# Mutating an antibody Fv against a Saprospira grandis repeat protein

The target was a conserved repeat domain protein from Saprospira grandis, possibly just one domain of it.

Target sequence: MQDSSIVVKMEKPRNAAAPTAFTPNNDGNNDRFFIQGDEKVEQVLVFRVYDRWGELVYEGVDLDPNDPQQGWDGSFKGKPMNSGVYAWYAEVLYIDGETAVIKGAVNLLR

Starting Fv: VH: QVQLVQSGAEVKKPGASVKVSCKASGYTFTDYDMHWVRQAPGQGLEWMGEIYVETGETNYNEKFKSRVTMTRDTSTSTVYMELSSLRSEDTAVYYCARAKLIPNPDLWGQGTTVTVSS VL: DIQMTQSPSSLSASVGDRVTITCRASQGIFFLSAWYQQKPGKAPKLLIYSDDYLQTGVPSRFSGSGSGTDFTFTISSLQPEDIATYYCQQRGSRQVTFGQGTKLEIK

Here is the predicted structure of the unmutated complex.
Amino acid sequence: MQDSSIVVKMEKPRNAAAPTAFTPNNDGNNDRFFIQGDEKVEQVLVFRVYDRWGELVYEGVDLDPNDPQQGWDGSFKGKPMNSGVYAWYAEVLYIDGETAVIKGAVNLLR
Amino acid sequence: QVQLVQSGAEVKKPGASVKVSCKASGYTFTDYDMHWVRQAPGQGLEWMGEIYVETGETNYNEKFKSRVTMTRDTSTSTVYMELSSLRSEDTAVYYCARAKLIPNPDLWGQGTTVTVSS
Amino acid sequence: DIQMTQSPSSLSASVGDRVTITCRASQGIFFLSAWYQQKPGKAPKLLIYSDDYLQTGVPSRFSGSGSGTDFTFTISSLQPEDIATYYCQQRGSRQVTFGQGTKLEIK
Repeated sequence: MQDSSIVVKMEKPRNAAAPTAFTPNNDGNNDRFFIQGDEKVEQVLVFRVYDRWGELVYEGVDLDPNDPQQGWDGSFKGKPMNSGVYAWYAEVLYIDGETAVIKGAVNLLR
Repeated sequence: QVQLVQSGAEVKKPGASVKVSCKASGYTFTDYDMHWVRQAPGQGLEWMGEIYVETGETNYNEKFKSRVTMTRDTSTSTVYMELSSLRSEDTAVYYCARAKLIPNPDLWGQGTTVTVSS
Repeated sequence: DIQMTQSPSSLSASVGDRVTITCRASQGIFFLSAWYQQKPGKAPKLLIYSDDYLQTGVPSRFSGSGSGTDFTFTISSLQPEDIATYYCQQRGSRQVTFGQGTKLEIK
């Protein structure tokens, strides 16, 4: 592989992300799983979390980023979900009107 | 070495059962799920089901649900797939594959040929 | 049940060509799609997961993309060792489904 010069992608940071773990144990720290973003993230259009079988356990629409109350508390239908890895997906809207999909996995730790 | 080693080839008659083993080594067995995927001669891949190794919980393809049983033995780091009431259409190579939800199955056993003939 | 349509079922291309294979799922969790390579007599090998993440050790000429129910797998510059059958995979609620496969040959 020859890299005759670095190819620099012109990317403007519009950072939206989610943590890789959370601890919904009601200690006031990391109790909620929510989308975080910088000032260029206007809205979370959809936010979904799935269990190991691919079943939907959380869905939020038209959410504010950086708001723990607009995130997943680690429960489904009133029951706490088991510790483990969950998949998540979100579509975010930036202040310039563009959208993006972000996705990943999260560890629910009890 | 990180690997999945499956039991050897089997020849069975219609109506019999087969139990294929899949021994894991080189990684933390209970951190992963195990999938079973089969491939009939000249055909594509067909997902049979999965087992959550830590708890033994299973999730089967509805096509096989009445005939398949997946189990594990954490003391030997081995997963088993048993298919009963065999038919000639069950002739295939059977693969185990470890996975998490992310990533998808990323380590596959070598395959076990099961031949069902009268 | 997820219905998967993978196309084409076979294709023939020259070394150095850009190769594109597509999958369409009737439903599913589209960010959990994957692409596998299978050579004759061998187990499948994971190339792409989560739609567009390259598995460790897989050459960068392989890539994936997609949104919704439509997924694309690309080999940017075909190499002789890429002769194989390729499968897409999709996960839905309590289901995993493979496409029917694309047999890739070199002219």

Residues were numbered sequentially along each chain. All structures were modelled, and all binding effects were predicted by scoring them rather than measured.

The starting design sat across a target loop and neighbouring strands. Heavy E50, Y52, E57 and N59 and light R91 and R94 surrounded the loop's W53, while heavy D33 formed a salt bridge with target R52. Light F31 lay across target Y50, A87, W88, Y89 and K103, and light D52 paired with that lysine. This design was the first lead.

## Mutant 1: heavy E to F at position 50 and E to S at 57; light F to L at 30 and R to Q at 91

Predicted binding was far weaker than for the starting design. The mutant had no reliable pose. Both heavy glutamates and light R91 had touched target W53, so disruption around that ring was a plausible cause.

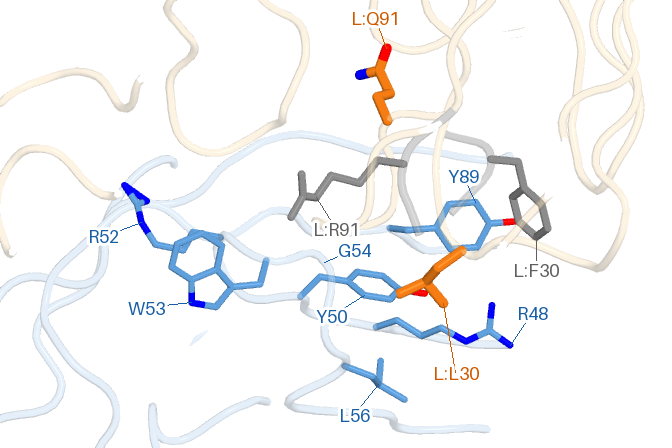
Light F to L at 30 and R to Q at 91, overlaid on the earlier pose near target Y50 and W53, with old side chains gray, new ones orange and target residues blue. Dashes in these pictures mark polar contacts in a single prediction; the text counts only contacts that most of the models share.

## Mutant 2: heavy L to M at position 101; light S to D at 50 and D to Q at 52

This mutant was far inferior by the score. Heavy M101 in CDR-H3 reached further, to target V85 and Y86. Light D50 took over the K103 salt bridge from position 52, but the backbone hydrogen bond to K103 disappeared and light I29 lost its contacts. Relocating the charge apparently did not compensate.

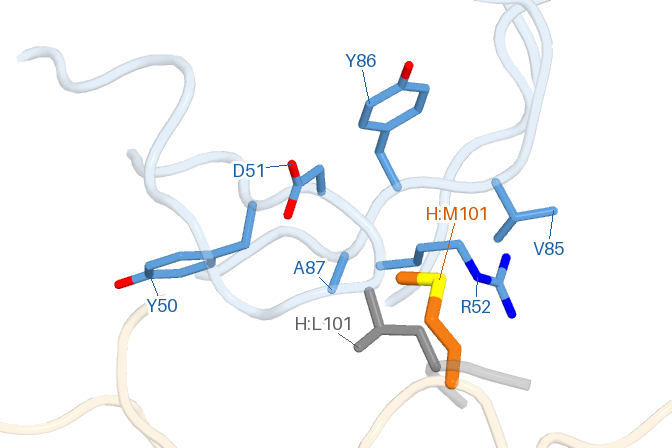
Heavy L to M at 101, with target R52, V85, Y86 and A87.

## Mutant 3: heavy L to H at position 101; light F to Y at 30, F to L at 31 and D to E at 52

Predicted binding fell far below the current lead's. Heavy H101 traded target R52 and A87 for V85. In CDR-L1, light Y30 reached target Y89, but the smaller L31 lost target Y50. Light E52 kept its charge yet no longer paired with K103, suggesting that length mattered.

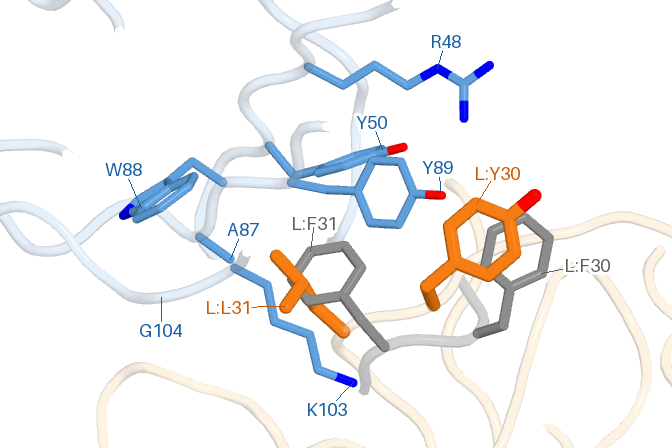
Light F to L at 31 and F to Y at 30, with target Y50, A87 and Y89.

## Mutant 4: light I to D at position 29, F to S at 30 and R to L at 91

The score rated this mutant far inferior. No dependable pose emerged. Light I29 had rested against target Y50 and G54, a patch probably ill suited to a charge. Leucine at light 91, in CDR-L3, could not supply arginine's side-chain hydrogen bonds to the backbone of target R52 and W53.

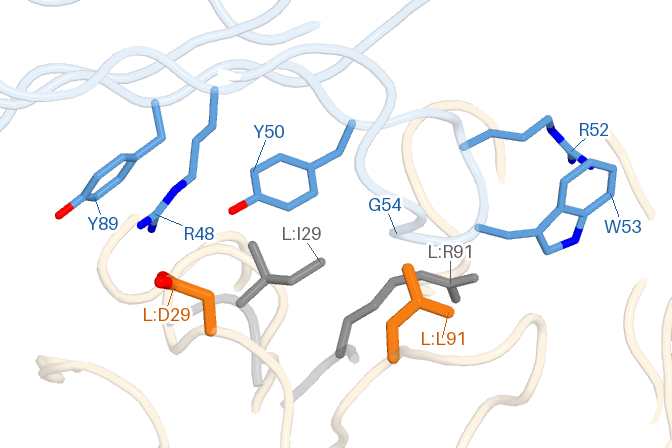
Light R to L at 91 and I to D at 29, with target Y50, R52, W53 and G54.

## Mutant 5: heavy I to V at position 102; light S to Y at 93

Predicted binding was weaker. Heavy V102 shifted from target G104 to A87 and A105. Light Y93 lay against target W53 and E55, which serine had only grazed, but neighbouring R94 lost its E55 salt bridge, perhaps crowded out by the ring.

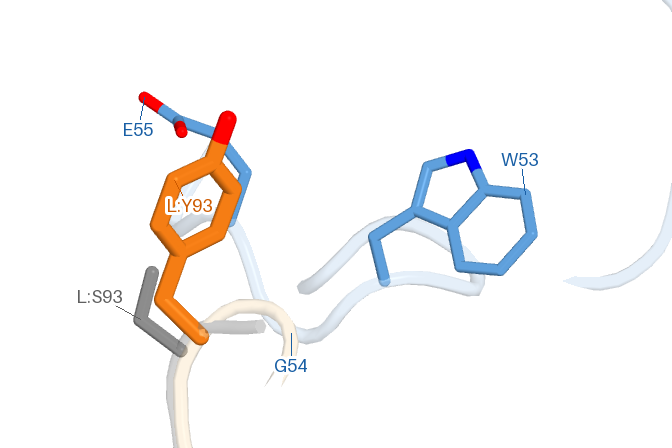
Light S to Y at 93, with target W53, G54 and E55.

## Mutant 6: heavy L to Y at position 101; light S to G at 93

The result was far inferior to the current lead by the score. Heavy Y101 left target R52 and A87 for V85 and A105, while light G93 remained marginal. Heavy I102 and light I29 lost their contacts, hinting that the bulky ring had shifted the Fv.

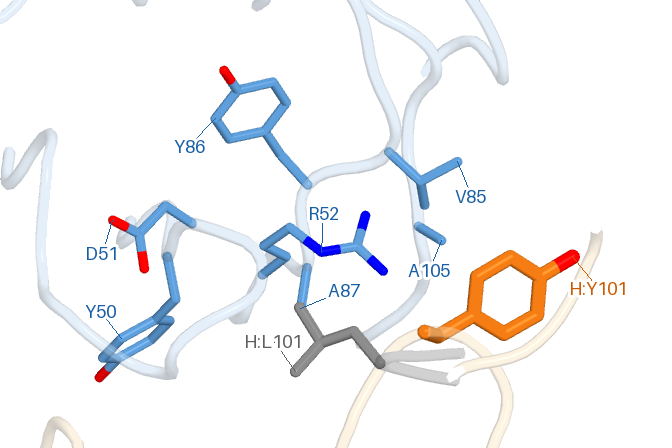
Heavy L to Y at 101, with target R52, V85, A87 and A105.

## Mutant 7: light F to S at position 30 and S to W at 50

Predicted binding was stronger, and this mutant became the current lead. Light W50 in CDR-L2 kept the backbone hydrogen bond to K103 and covered target G104 and A105, small residues that probably left room for a flat ring. Light S30 touched target Y50, where phenylalanine had made no steady contact, though I29 lost that tyrosine. Neither mutation was tested alone.

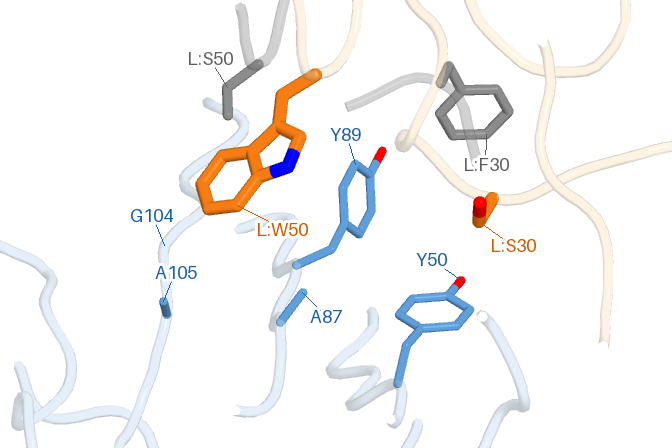
Light S to W at 50 and F to S at 30, with target Y50, G104 and A105.

## Mutant 8: heavy I to V at position 102; light W to S at 50, D to V at 51 and R to L at 91

Modelled binding was far weaker. The mutant could not be placed with confidence. It had given up the light W50 ring and shortened heavy I102, a neighbour of target R52. Like both earlier mutants without a reliable pose, it also lacked light R91, which suggested an anchoring role for that arginine.

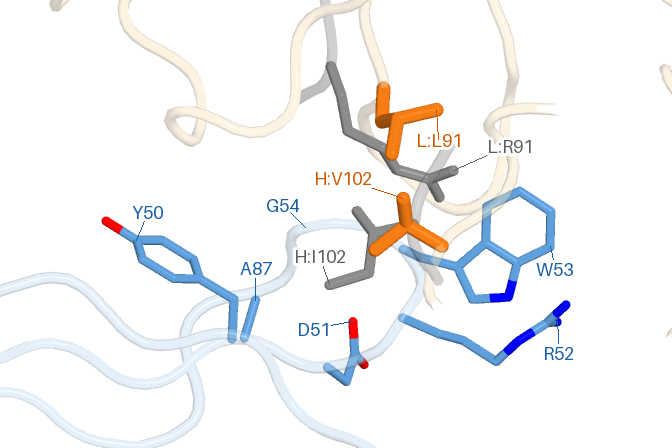
Heavy I to V at 102 and light R to L at 91, with target R52, W53 and G54.

## Mutant 9: light D to K at position 51, Y to D at 53 and G to S at 92

Superior by the score, this mutant replaced the current lead. Light D53 exchanged tyrosine's packing and backbone hydrogen bond with K103 for a salt bridge, plausibly a better match for lysine. Light K51 and S92 only brushed the target. Light S93 gained a backbone hydrogen bond with target G54, although R94 lost its E55 salt bridge.

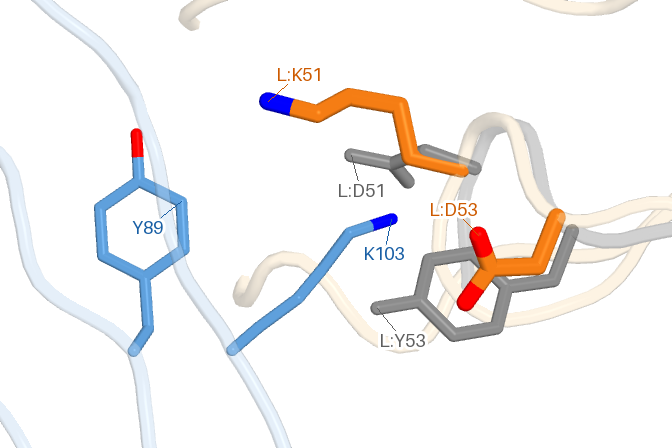
Light Y to D at 53 and D to K at 51, with target Y89 and K103.

## Mutant 10: heavy I to R at position 102; light Q to Y at 95

Predicted binding weakened sharply. Heavy I102 had touched target D51 and R52, but arginine held neither, possibly repelled by R52. Light Y95 made no lasting contact, and heavy E50 and N59 came away from target W53.

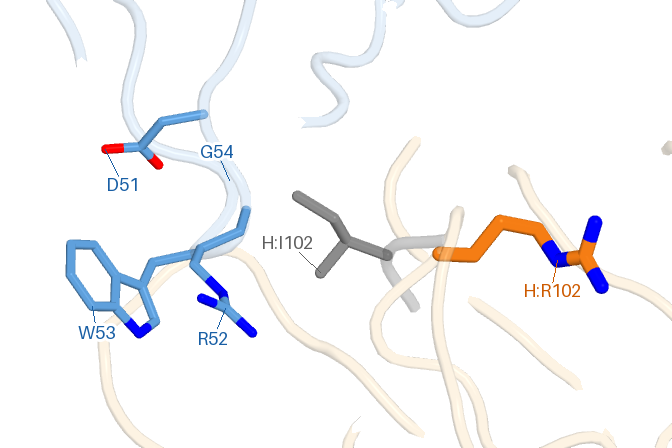
Heavy I to R at 102, with target D51 and R52.

## Mutant 11: heavy D to N at position 33, P to G at 103 and P to L at 105; light S to N at 93

The score rated this mutant superior, and all four mutations were carried forward. Heavy N33 in CDR-H1 turned the R52 salt bridge into a hydrogen bond. Light N93 kept the backbone bond with G54, and light W50 gained packing against target A87 and A105. Heavy 103 and 105 made no steady contact before or after. Removing the prolines may have let CDR-H3 settle differently, but the contacts did not clearly explain the gain.

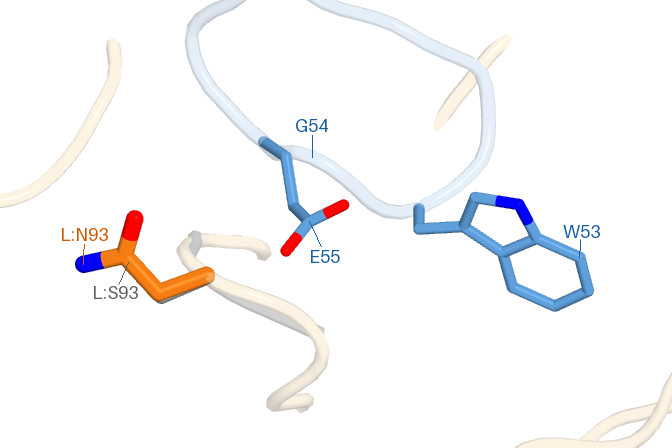
Light S to N at 93, with target W53, G54 and E55.

## Mutant 12: heavy Y to V at position 52 and L to V at 101; light S to D at 30

Predicted binding was weaker than the current lead's. Heavy V52 in CDR-H2 still touched target R52 and W53 but lacked tyrosine's hydrogen bond to R52, and heavy N33 lost its own. These losses may have outweighed light D30's new bonds to target R48 and Y50 and heavy V101's closer contact with V85.

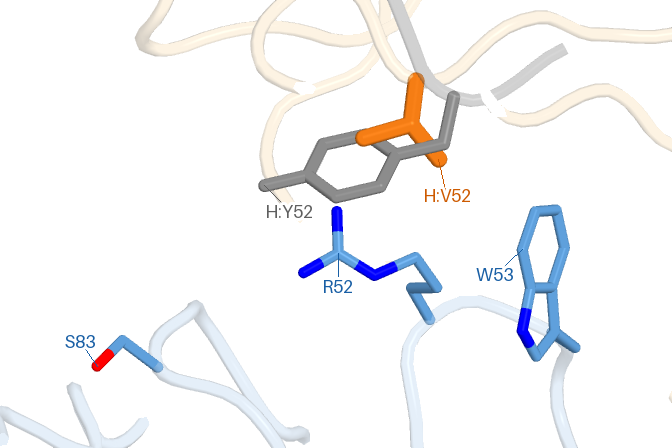
Heavy Y to V at 52, with target R52 and W53.

## Mutant 13: heavy Y to D at position 52; light W to S at 50

By the score, this pair was inferior. Heavy D52 formed a salt bridge with target R52 but no longer packed against it. Light S50 kept the K103 backbone bond while uncovering target A87, G104 and A105. The new ion pair apparently did not repay the loss of two aromatic rings.

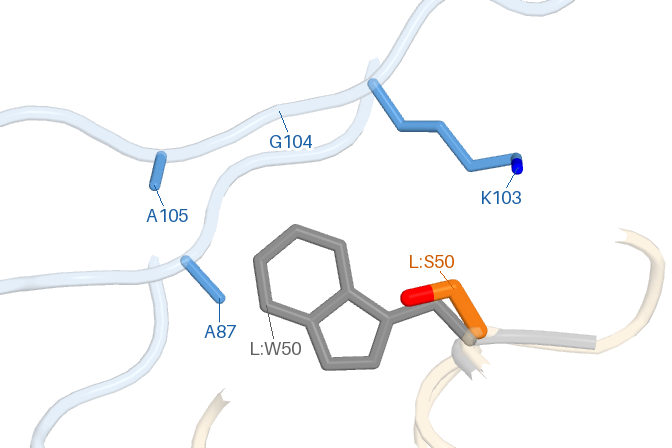
Light W to S at 50, with target A87, K103, G104 and A105.

## Mutant 14: heavy I to L at position 102; light D to Y at 52 and N to L at 93

The mutant was predicted to bind far more weakly. Heavy L102 gained target Y50 but lost V85 and Y86, suggesting that branching mattered. Light Y52 forfeited the K103 salt bridge, and light L93 lost the backbone bond with G54.

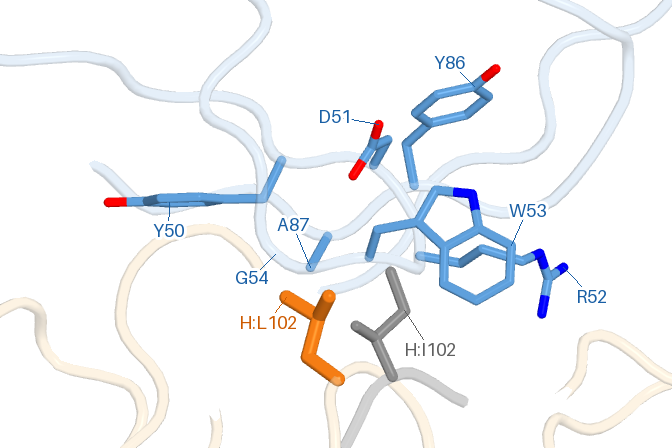
Heavy I to L at 102, with target Y50, R52, Y86 and A87.

## Mutant 15: heavy D to R at position 31; light S to R at 30, D to S at 53 and S to Q at 92

This combination was far inferior by the score. Light R30 moved from target Y50 to L56, and light S53 reduced its K103 salt bridge to a hydrogen bond. Heavy R31 and light Q92 stayed peripheral, while heavy I102 lost target R52, Y86 and A87. The added positive charge may have suited this arginine- and lysine-bearing surface poorly.

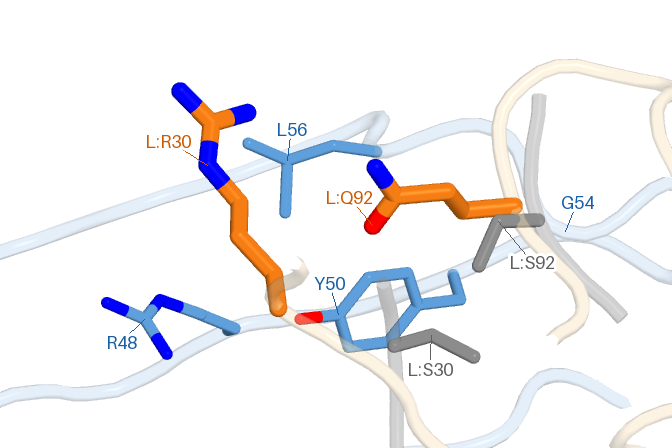
Light S to R at 30 and S to Q at 92, with target R48, Y50, G54 and L56.

## The final design

Mutant 11 was the overall best, with a confidently modelled interface and far stronger predicted binding than the start. It combined the mutations of mutants 7, 9 and 11.

Final Fv: VH: QVQLVQSGAEVKKPGASVKVSCKASGYTFTDYNMHWVRQAPGQGLEWMGEIYVETGETNYNEKFKSRVTMTRDTSTSTVYMELSSLRSEDTAVYYCARAKLIGNLDLWGQGTTVTVSS VL: DIQMTQSPSSLSASVGDRVTITCRASQGISFLSAWYQQKPGKAPKLLIYWKDDLQTGVPSRFSGSGSGTDFTFTISSLQPEDIATYYCQQRSNRQVTFGQGTKLEIK

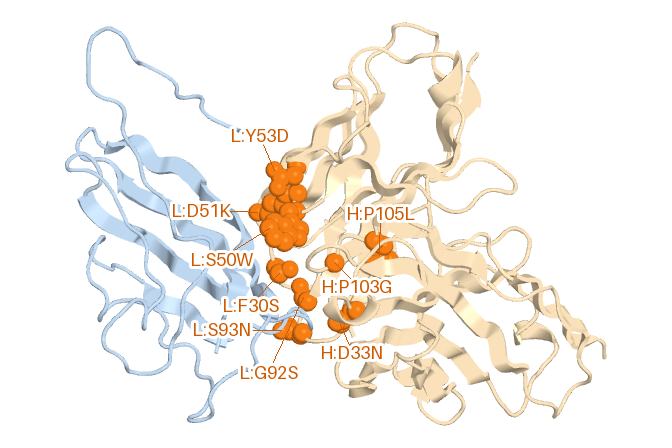
The final complex, with the target pale blue, the binder pale orange and side chains that differ from the start as orange spheres.

## What this target wanted

At the target loop, the predictions favored surrounding W53 with heavy E50, Y52, E57 and N59, with light R91, N93 and R94 hydrogen bonding to the backbone and R94 pairing with E55. Target R52 was met by neutral hydrogen-bonding partners, heavy N33 and Y52.

On the strands, they favored hydrophobic cover: light F31 across target Y50 and A87 to Y89, light W50 over A87, G104 and A105, and heavy I102 against V85 to A87. A small light S30 fitted beside target Y50, and short acidic side chains at light 52 and 53 suited K103.

The changes to avoid were replacing light R91 or D52 or heavy Y52, L101 or I102, shrinking light W50, and adding arginine near the target's basic residues. Every mutant with such a change was inferior by the score, though each carried several mutations, so individual effects remained inferences.